Mutating a minibinder against an ABC-three component system protein

The target is ABC-three component system middle component 2 from an unclassified Schaalia, possibly just one domain of it.

Target sequence: MMSNLLNSRMDLAIRCLLILSATPNTPRSITDLAAIDLLATRGADFGLMHTNLHGDLRTELGRLSGRDPRIRAAIQWSQLRGLTTRTIQGIQATKQGSDLAAQLDSPYYQQYRKALIFALDYVDRHTLDQVRAMIHAVAPRAFEEEQ

The starting design is a 69-residue minibinder: MSSSISILALIADAFAESYDELISRGIDPDDLDKFDFDDLDFDEDSIDDLDEDEVKNLAKRFKDHFLKQ

Folding the sequences together gives this model.
Amino acid sequence: MMSNLLNSRMDLAIRCLLILSATPNTPRSITDLAAIDLLATRGADFGLMHTNLHGDLRTELGRLSGRDPRIRAAIQWSQLRGLTTRTIQGIQATKQGSDLAAQLDSPYYQQYRKALIFALDYVDRHTLDQVRAMIHAVAPRAFEEEQ
Amino acid sequence: MSSSISILALIADAFAESYDELISRGIDPDDLDKFDFDDLDFDEDSIDDLDEDEVKNLAKRFKDHFLKQ
């Protein structure tokens, strides 16, 4: 499993906390979080924003098949630390998780919060199947398997 | 207990600031996203055990990897 500065298990958990804190009354599934994070980090590919936060890499995070397991691991990591909780309705941030998200102040996280405005606007107006169909149509690489 | 959330925020911001600095210096984001912590002999599972000085040192080692090449 590839890991680096902004794609470690902690970093993915942090971005999930930002998503969950932006819509605190909306529980999310793993697949919801993965799609929102993809759109927020690569939103220019989808016409949602002007710039991408991450490179156009052939990493496992550039593929949905690789992203879902990574997000699941990040959420498990965050649950063990009391940052997220899981109910029958989905995953939510705890008070501690929301407090952590609120403390992040770097330009990267300021840009990520701005990107979330566009990503959440899209995802919340569509079904998950519609979001995945749009990703497939615009970025078919996201559905590629490793050779 | 209560210190763990402050340390995680410190780590997350230090990593993000290092990424932002490298981008501002013209490092290709594709090269940053390919980098693996194993190349610095850092175990991701140790991240909870870092103190503030160790975080700054790790962030510096990461930046030096790209800027001293």

The site includes the target's N-terminal stretch from Met2 to Ile14, a loop from Asn52 to Thr59, a patch around Trp77, and the segment from Leu100 to Tyr109. All structures and effects on binding here are computed estimates, not measurements.

Each variant is made from, and compared with, the best design so far, called the parent. Mutated residues are always the binder's, and the residues they contact are the target's.

1. Q: Ile11 packs on target Met10, Asp13 hydrogen-bonds to the backbone of Asp105 and Ser106, and Asp48 pairs with Arg81. Do I11F, D13N and D48E make a stronger binder, a weaker one, or no change?

A: No real change is predicted, so the parent stays. Phe11 also reaches target Leu5, Asn13 adds bonds to Gln103 and Asp105, and Glu48 keeps the salt bridge. The pose shifts and binder Asp20 loses target Tyr108, perhaps cancelling those gains.

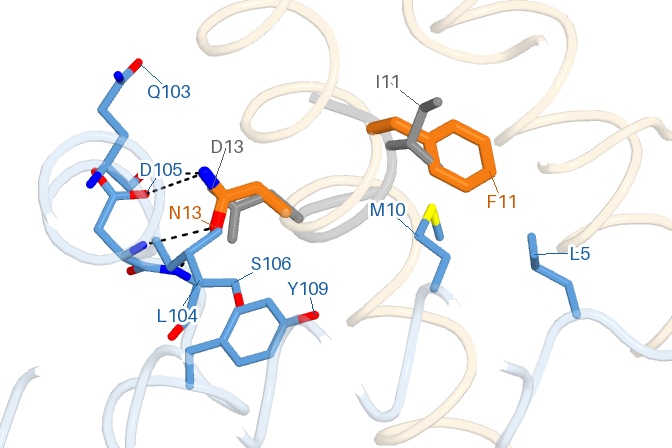
D13N and I11F near target Leu5, Met10 and Asp105, with old side chains gray, new ones orange and target residues blue. In every panel, a dashed line is a polar contact in that particular model; some don't hold up in repeat predictions, and the text doesn't count them.

2. Q: Tyr19 rests on target Leu6, and Asp30 bonds to the Asp56 backbone. Are Y19L and D30N likely to reinforce the interaction?

A: No, it is predicted to be badly undermined. Leu19 packs on Leu6 and Tyr108, but Asn30 only grazes the target, and binder Asp33 loses its bonds to His54 and Gly55. A looser hold on that loop may be responsible.

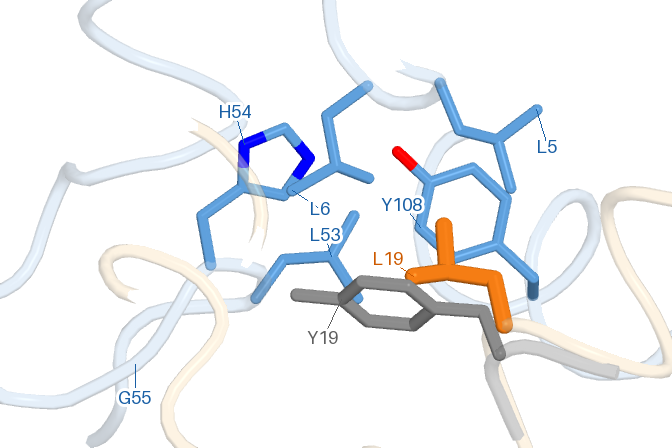
Y19L beside target Leu6 and Tyr108.

3. Q: Phe15 packs on target Leu5 and Met10, while Asp30 and Asp33 hold the loop around Gly55. How would F15Y, D30S and D33E change engagement?

A: They weaken predicted engagement. Tyr15 trades Leu5 for Asp11, Ser30 hardly reaches the loop, and Glu33 keeps only a backbone bond to Asn4. The loop's hydrogen bonds may depend on aspartate's length and charge.

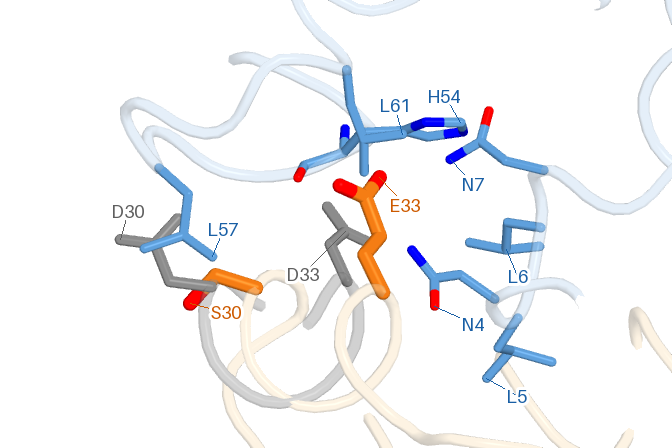
D33E and D30S near target Asn4, His54 and Leu57.

4. Q: With F15Y and Y19R replacing the rings that cover target Leu5, Met10 and Leu6, does the variant bind more tightly or more loosely?

A: More loosely, the prediction says. Arg19 keeps Leu6 and bonds to the Leu53 backbone, but Tyr15 loses Met10. Both Tyr15 variants give up a hydrophobic partner, suggesting that a hydroxyl fits poorly here, though neither tests it alone.

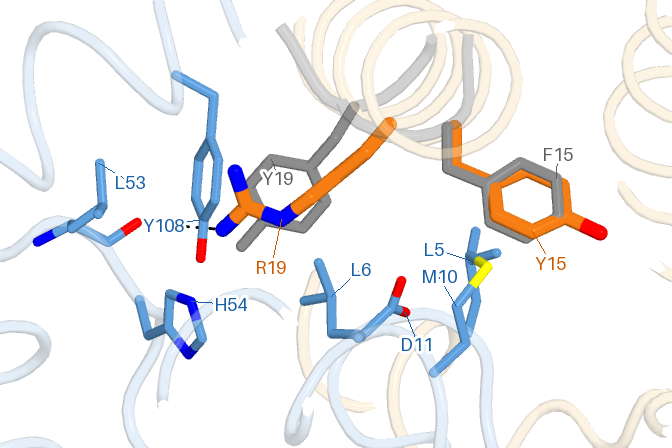
F15Y and Y19R among target Leu5, Leu6, Met10 and Leu53.

5. Q: Leu8 sits against target Met10, Trp77 and Leu100, Ala9 against Gln103, Tyr19 against Leu6, and Asp33 against His54 and Gly55. Does binding get worse or better with L8M, A9H, Y19T and D33W?

A: Much worse, most likely. Met8 and His9 still find packing partners, but Thr19 and Trp33 move onto Leu5 as the pose shifts, displacing contacts that binder Phe15 used to make. Tryptophan also lacks the carboxylate that suited the loop.

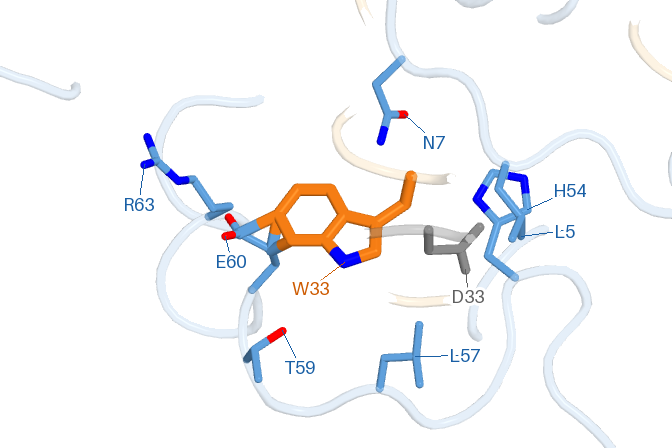
D33W near target Leu5, His54 and Glu60.

6. Q: Leu8 occupies the hydrophobic patch at target Trp77, Ala12 touches Tyr109, and Ala16 touches Tyr108 and Tyr109. Would L8N, A12I and A16R hurt binding?

A: Yes, they are predicted to hurt severely, and no reliable bound arrangement emerges. A polar amide in a greasy patch, or crowding against the tyrosines, could explain it.

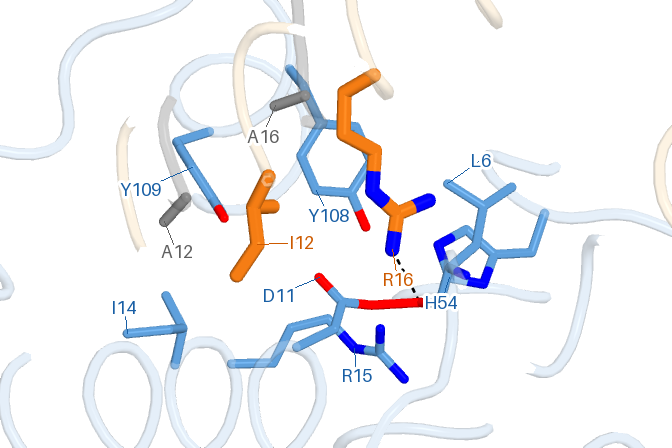
A16R and A12I with target Asp11, Tyr108 and Tyr109.

7. Q: Tyr19 touches target Leu6, Asp33 holds His54 and Gly55, Glu44 bonds to Ser3 and Arg9, and Asp51 has no lasting contact. Are Y19R, D33S, E44D and D51S strengthening, weakening or neutral?

A: Strongly weakening, by prediction. Arg19 pairs with Asp11 but nears the positive Arg15, Asp44 keeps only a salt bridge to Arg9, and neither serine holds the target. Shortening two anchoring side chains plausibly lets the pose slip.

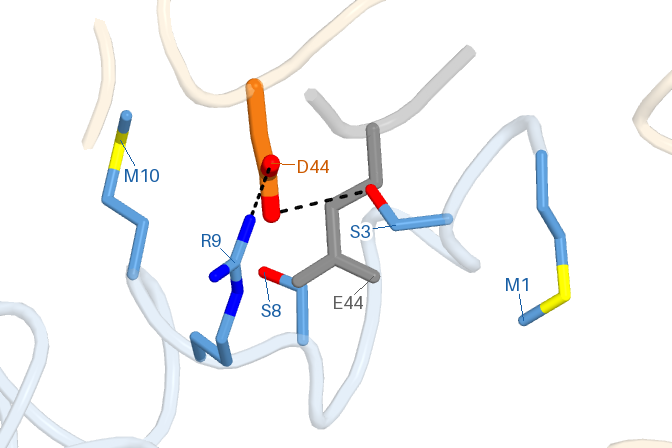
E44D near target Ser3, Ser8 and Arg9.

8. Q: Ser6 brushes target Gln103, Ile47 packs on Met10, and Asp48 pairs with Arg81. Are S6N, I47M and D48W likely to reinforce the interaction?

A: No, they likely undermine it. Asn6 and Met47 make only faint contact, and Trp48 swaps the salt bridge for packing on Trp77 and Arg81. The shifted pose also costs bonds to His54 and Gly55, which may outweigh the added surface.

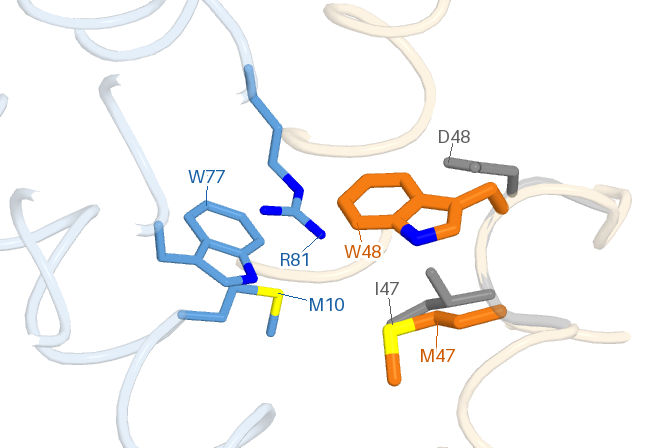
D48W and I47M near target Met10, Trp77 and Arg81, with the old binder laid onto the new pose.

9. Q: Asp13 bonds to the backbone of target Asp105 and Ser106, and Tyr19 lies on Leu6. How would D13G and Y19K change engagement?

A: Modelled engagement weakens. Gly13 has no side chain to make those bonds and may destabilize its helix. Lys19 pairs with Asp11 in a shifted pose, but nearby Arg15 probably repels it.

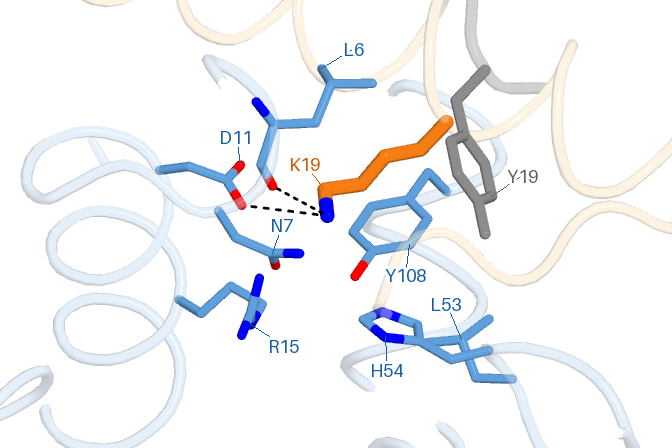
Y19K near target Asp11, Arg15 and Tyr108.

10. Q: D13Y and D20I replace aspartates that bond to the target backbone, the first at Asp105 and Ser106, the second at Tyr108. Is binding tighter or looser?

A: Far looser in the prediction, with no dependable pose. Exposed backbone generally needs polar partners, and these bulkier, greasier residues probably cannot stand in.

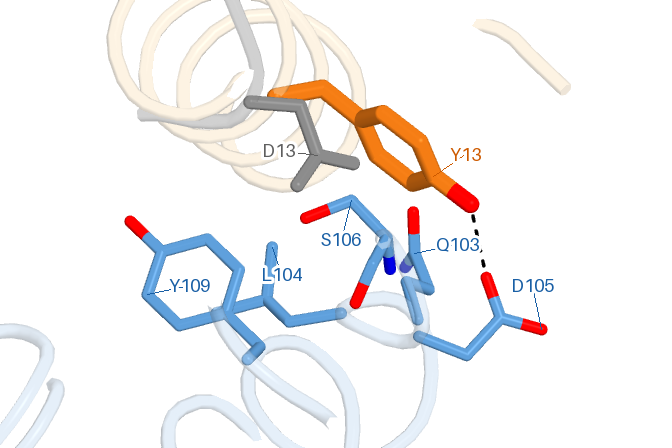
D13Y beside target Leu104, Asp105 and Ser106.

11. Q: Glu17, Leu32 and Lys34 only brush target Ser106, Asn4 and Met2, respectively. Does binding get worse or better with E17D, L32V and K34N?

A: Better, most likely, and this variant becomes the parent. Asp17 stays peripheral and Val32 has no lasting contact, while Asn34 bonds to the backbone of Asp56 and Arg58. That extra hold on the loop is a plausible cause, although the mutations are not separated.

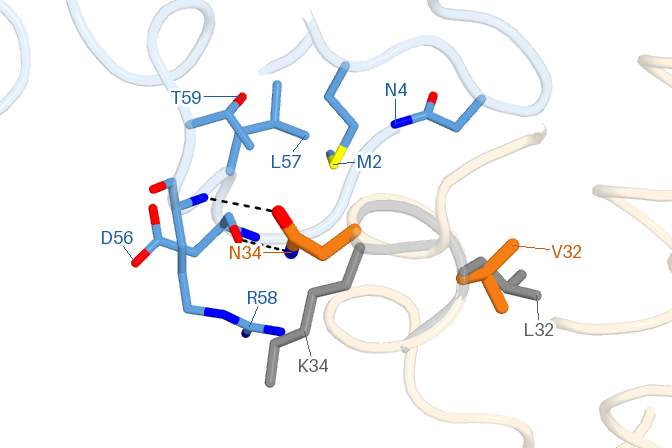
K34N and L32V near target Asn4, Asp56 and Arg58.

12. Q: Asp13 bonds to target Asp105 and Ser106, Tyr19 now meets Leu6 and Leu53, Asp36 touches Met2, and Phe37 lies along Ser3 to Leu5. Would D13N, Y19R, D36P and F37L hurt binding?

A: No, they are predicted to help, and all four are carried forward. Asn13, whose amide can donate hydrogen bonds, adds bonds to Gln103 and Asp105. Arg19 keeps the Leu53 bond and adds Tyr108, Pro36 makes little contact, and Leu37 preserves the old contacts. Binder Phe35 gains a backbone bond with target Leu5. D13N and Y19R appeared earlier without a gain, so context seems to matter.

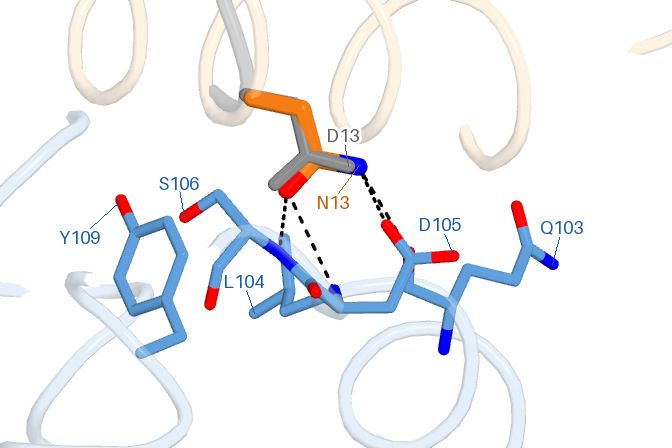
D13N beside target Gln103, Asp105 and Ser106.

13. Q: Ile5 now skims target Gln103, and Asp17 skims Ser106 and Pro107. Do I5S and D17N give a stronger binder, a weaker one, or no change?

A: Essentially no predicted change, so the parent is kept. Ser5 bonds to Gln96, while Asn17 remains marginal. A hydrogen bond at the rim probably adds little, since water competes for it.

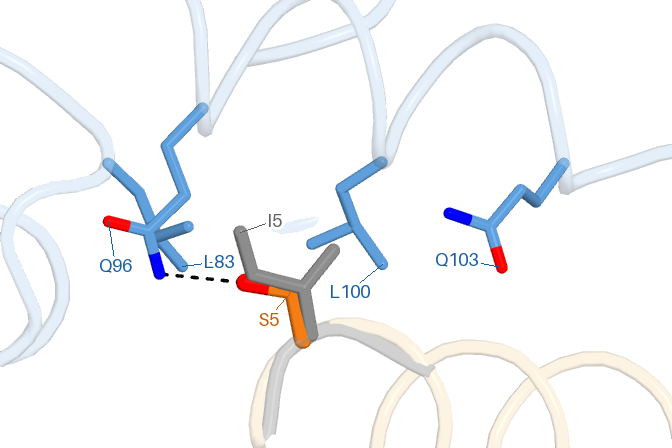
I5S near target Gln96 and Gln103.

14. Q: Asp30 bonds to target Asp56, Phe35 pairs backbones with Leu5, Phe42 covers Met10, and Glu44 grips Ser8 and Arg9. Are D30P, F35M, F42L and E44Q likely to reinforce the interaction?

A: No, a large loss is expected. In the shifted pose, Pro30 loses Asp56, Met35 merely packs on Leu6, and Leu42 and Gln44 just graze Arg81. Neutral glutamine cannot form the Arg9 salt bridge, probably one of several costs.

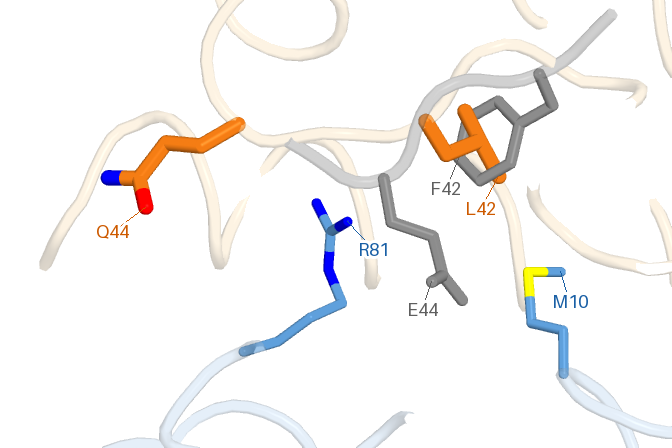
E44Q and F42L with target Met10 and Arg81, with the old binder laid onto the new pose.

15. Q: Asn13 bonds to target Gln103, Asp105 and Ser106, and Phe62 packs on Leu5. How would N13Q and F62H change engagement?

A: They weaken predicted engagement sharply. The longer Gln13 keeps backbone bonds to Asp105 and Ser106 but loses Gln103, and the more polar His62 scarcely meets Leu5. Either could drive the shift in pose that takes binder Phe15 off target Met10.

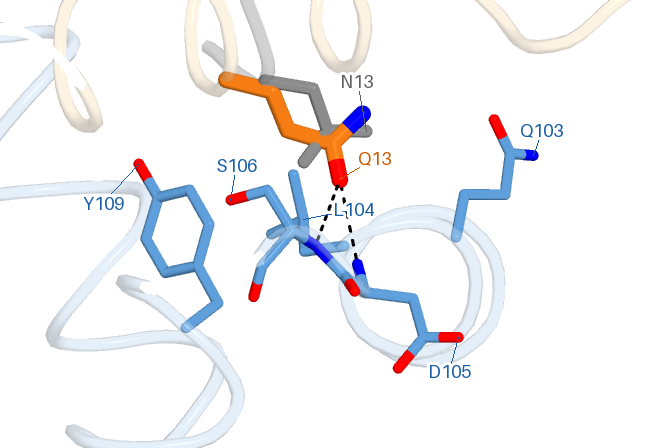
N13Q near target Gln103, Ser106 and Tyr109.

16. Q: Ser4 has no lasting contact, Leu8 fills the space between target Met10, Ile14, Trp77 and Leu100, and Asp17 brushes Ser106. Do S4G, L8V and D17I tighten or loosen binding?

A: They loosen it greatly in the model. Gly4 and Ile17 touch little or nothing, and Val8 loses Met10 and Ile14 as the pose shifts. Valine seems too short for this patch.

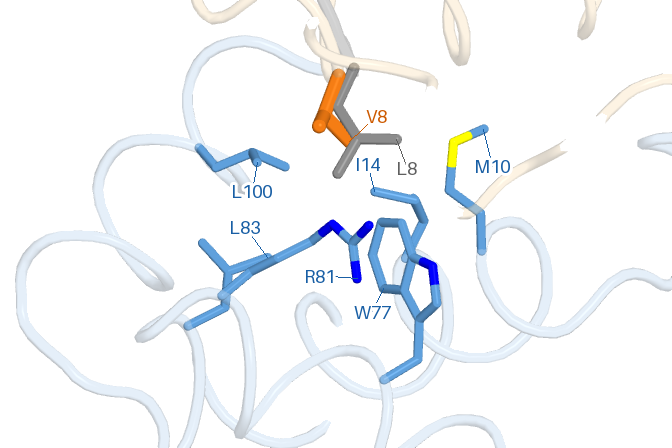
L8V among target Met10, Ile14, Trp77 and Leu100.

17. Q: Ala16 touches target Tyr108 and Tyr109, Leu37 lies along Ser3 to Leu5, Phe42 covers Met10, and Glu44 holds Ser8 and Arg9. Does binding get worse or better with A16F, L37Y, F42L and E44M?

A: Far worse, most likely. Phe16 keeps only Tyr108, Tyr37 and Leu42 slide to Asn7, and Met44 lands on Leu6. Losing the polar anchors at Ser3 and Arg9 probably puts the binder's loop out of register.

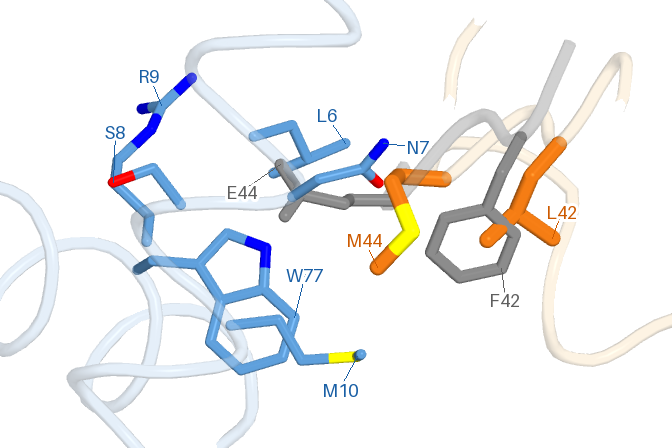
E44M and F42L near target Leu6, Asn7 and Arg9.

18. Q: Ala16 rests on target Tyr108 and Tyr109, and Pro29 grazes Gly55. Would A16K and P29Q hurt binding?

A: No, they should help, according to the prediction, and both are kept. Lys16 retains the tyrosines and forms a salt bridge with Asp11, while Gln29 bonds to the Leu53 backbone and packs on Gly55. Together these seem to outweigh the bond binder Asp20 loses to target Tyr108.

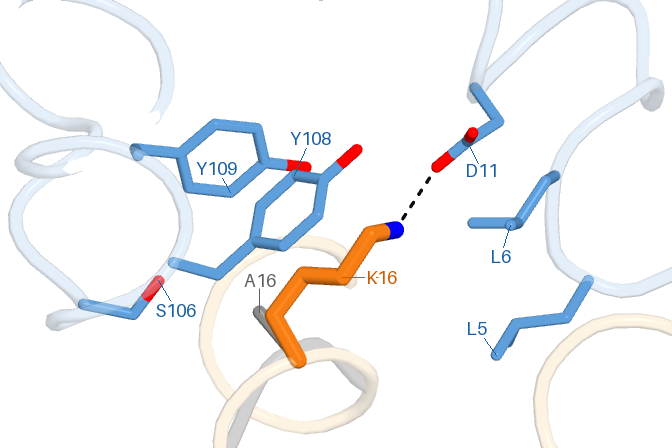
A16K beside target Asp11, Tyr108 and Tyr109.

The best design overall is variant 18, carrying D13N, A16K, E17D, Y19R, P29Q, L32V, K34N, D36P and F37L. Its interface is confidently modelled, and it is predicted to bind far better than the start.

Final sequence: MSSSISILALIANAFKDSRDELISRGIDQDDVDNFPLDDLDFDEDSIDDLDEDEVKNLAKRFKDHFLKQ

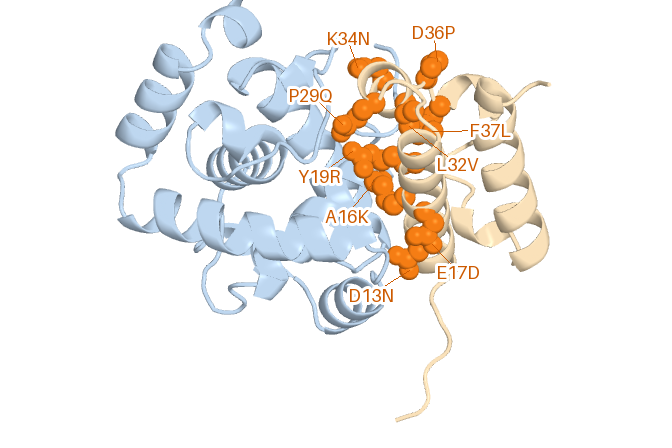
The whole final complex, with the target pale blue, the binder pale orange and side chains that differ from the start as orange spheres.

What does this target want? Every variant combines mutations, so individual preferences are inferences. The predictions favor a hydrophobic center, with binder Leu8 against target Met10, Ile14, Trp77 and Leu100, and binder Phe15, Phe42, Ile47 and Phe62 covering target Leu5 and Met10.

Around it, they favor polar side chains of the proper reach. Binder Asn13 meets the backbone from target Gln103 to Ser106, and binder Gln29, Asp30, Asp33 and Asn34 hold the loop from Leu53 to Arg58. Binder Glu44 pairs with target Arg9 and Lys16 with Asp11, while Arg19 bonds to Leu53 and the backbone at binder positions 35 and 37 pairs with Leu5 and Ser3.

They disfavor smaller or more polar residues in the center, glycine or a larger side chain at binder position 13, and replacing binder Asp30, Asp33 or Glu44. A new contact, even a salt bridge, seldom appears to pay when the pose shifts and these anchors are lost.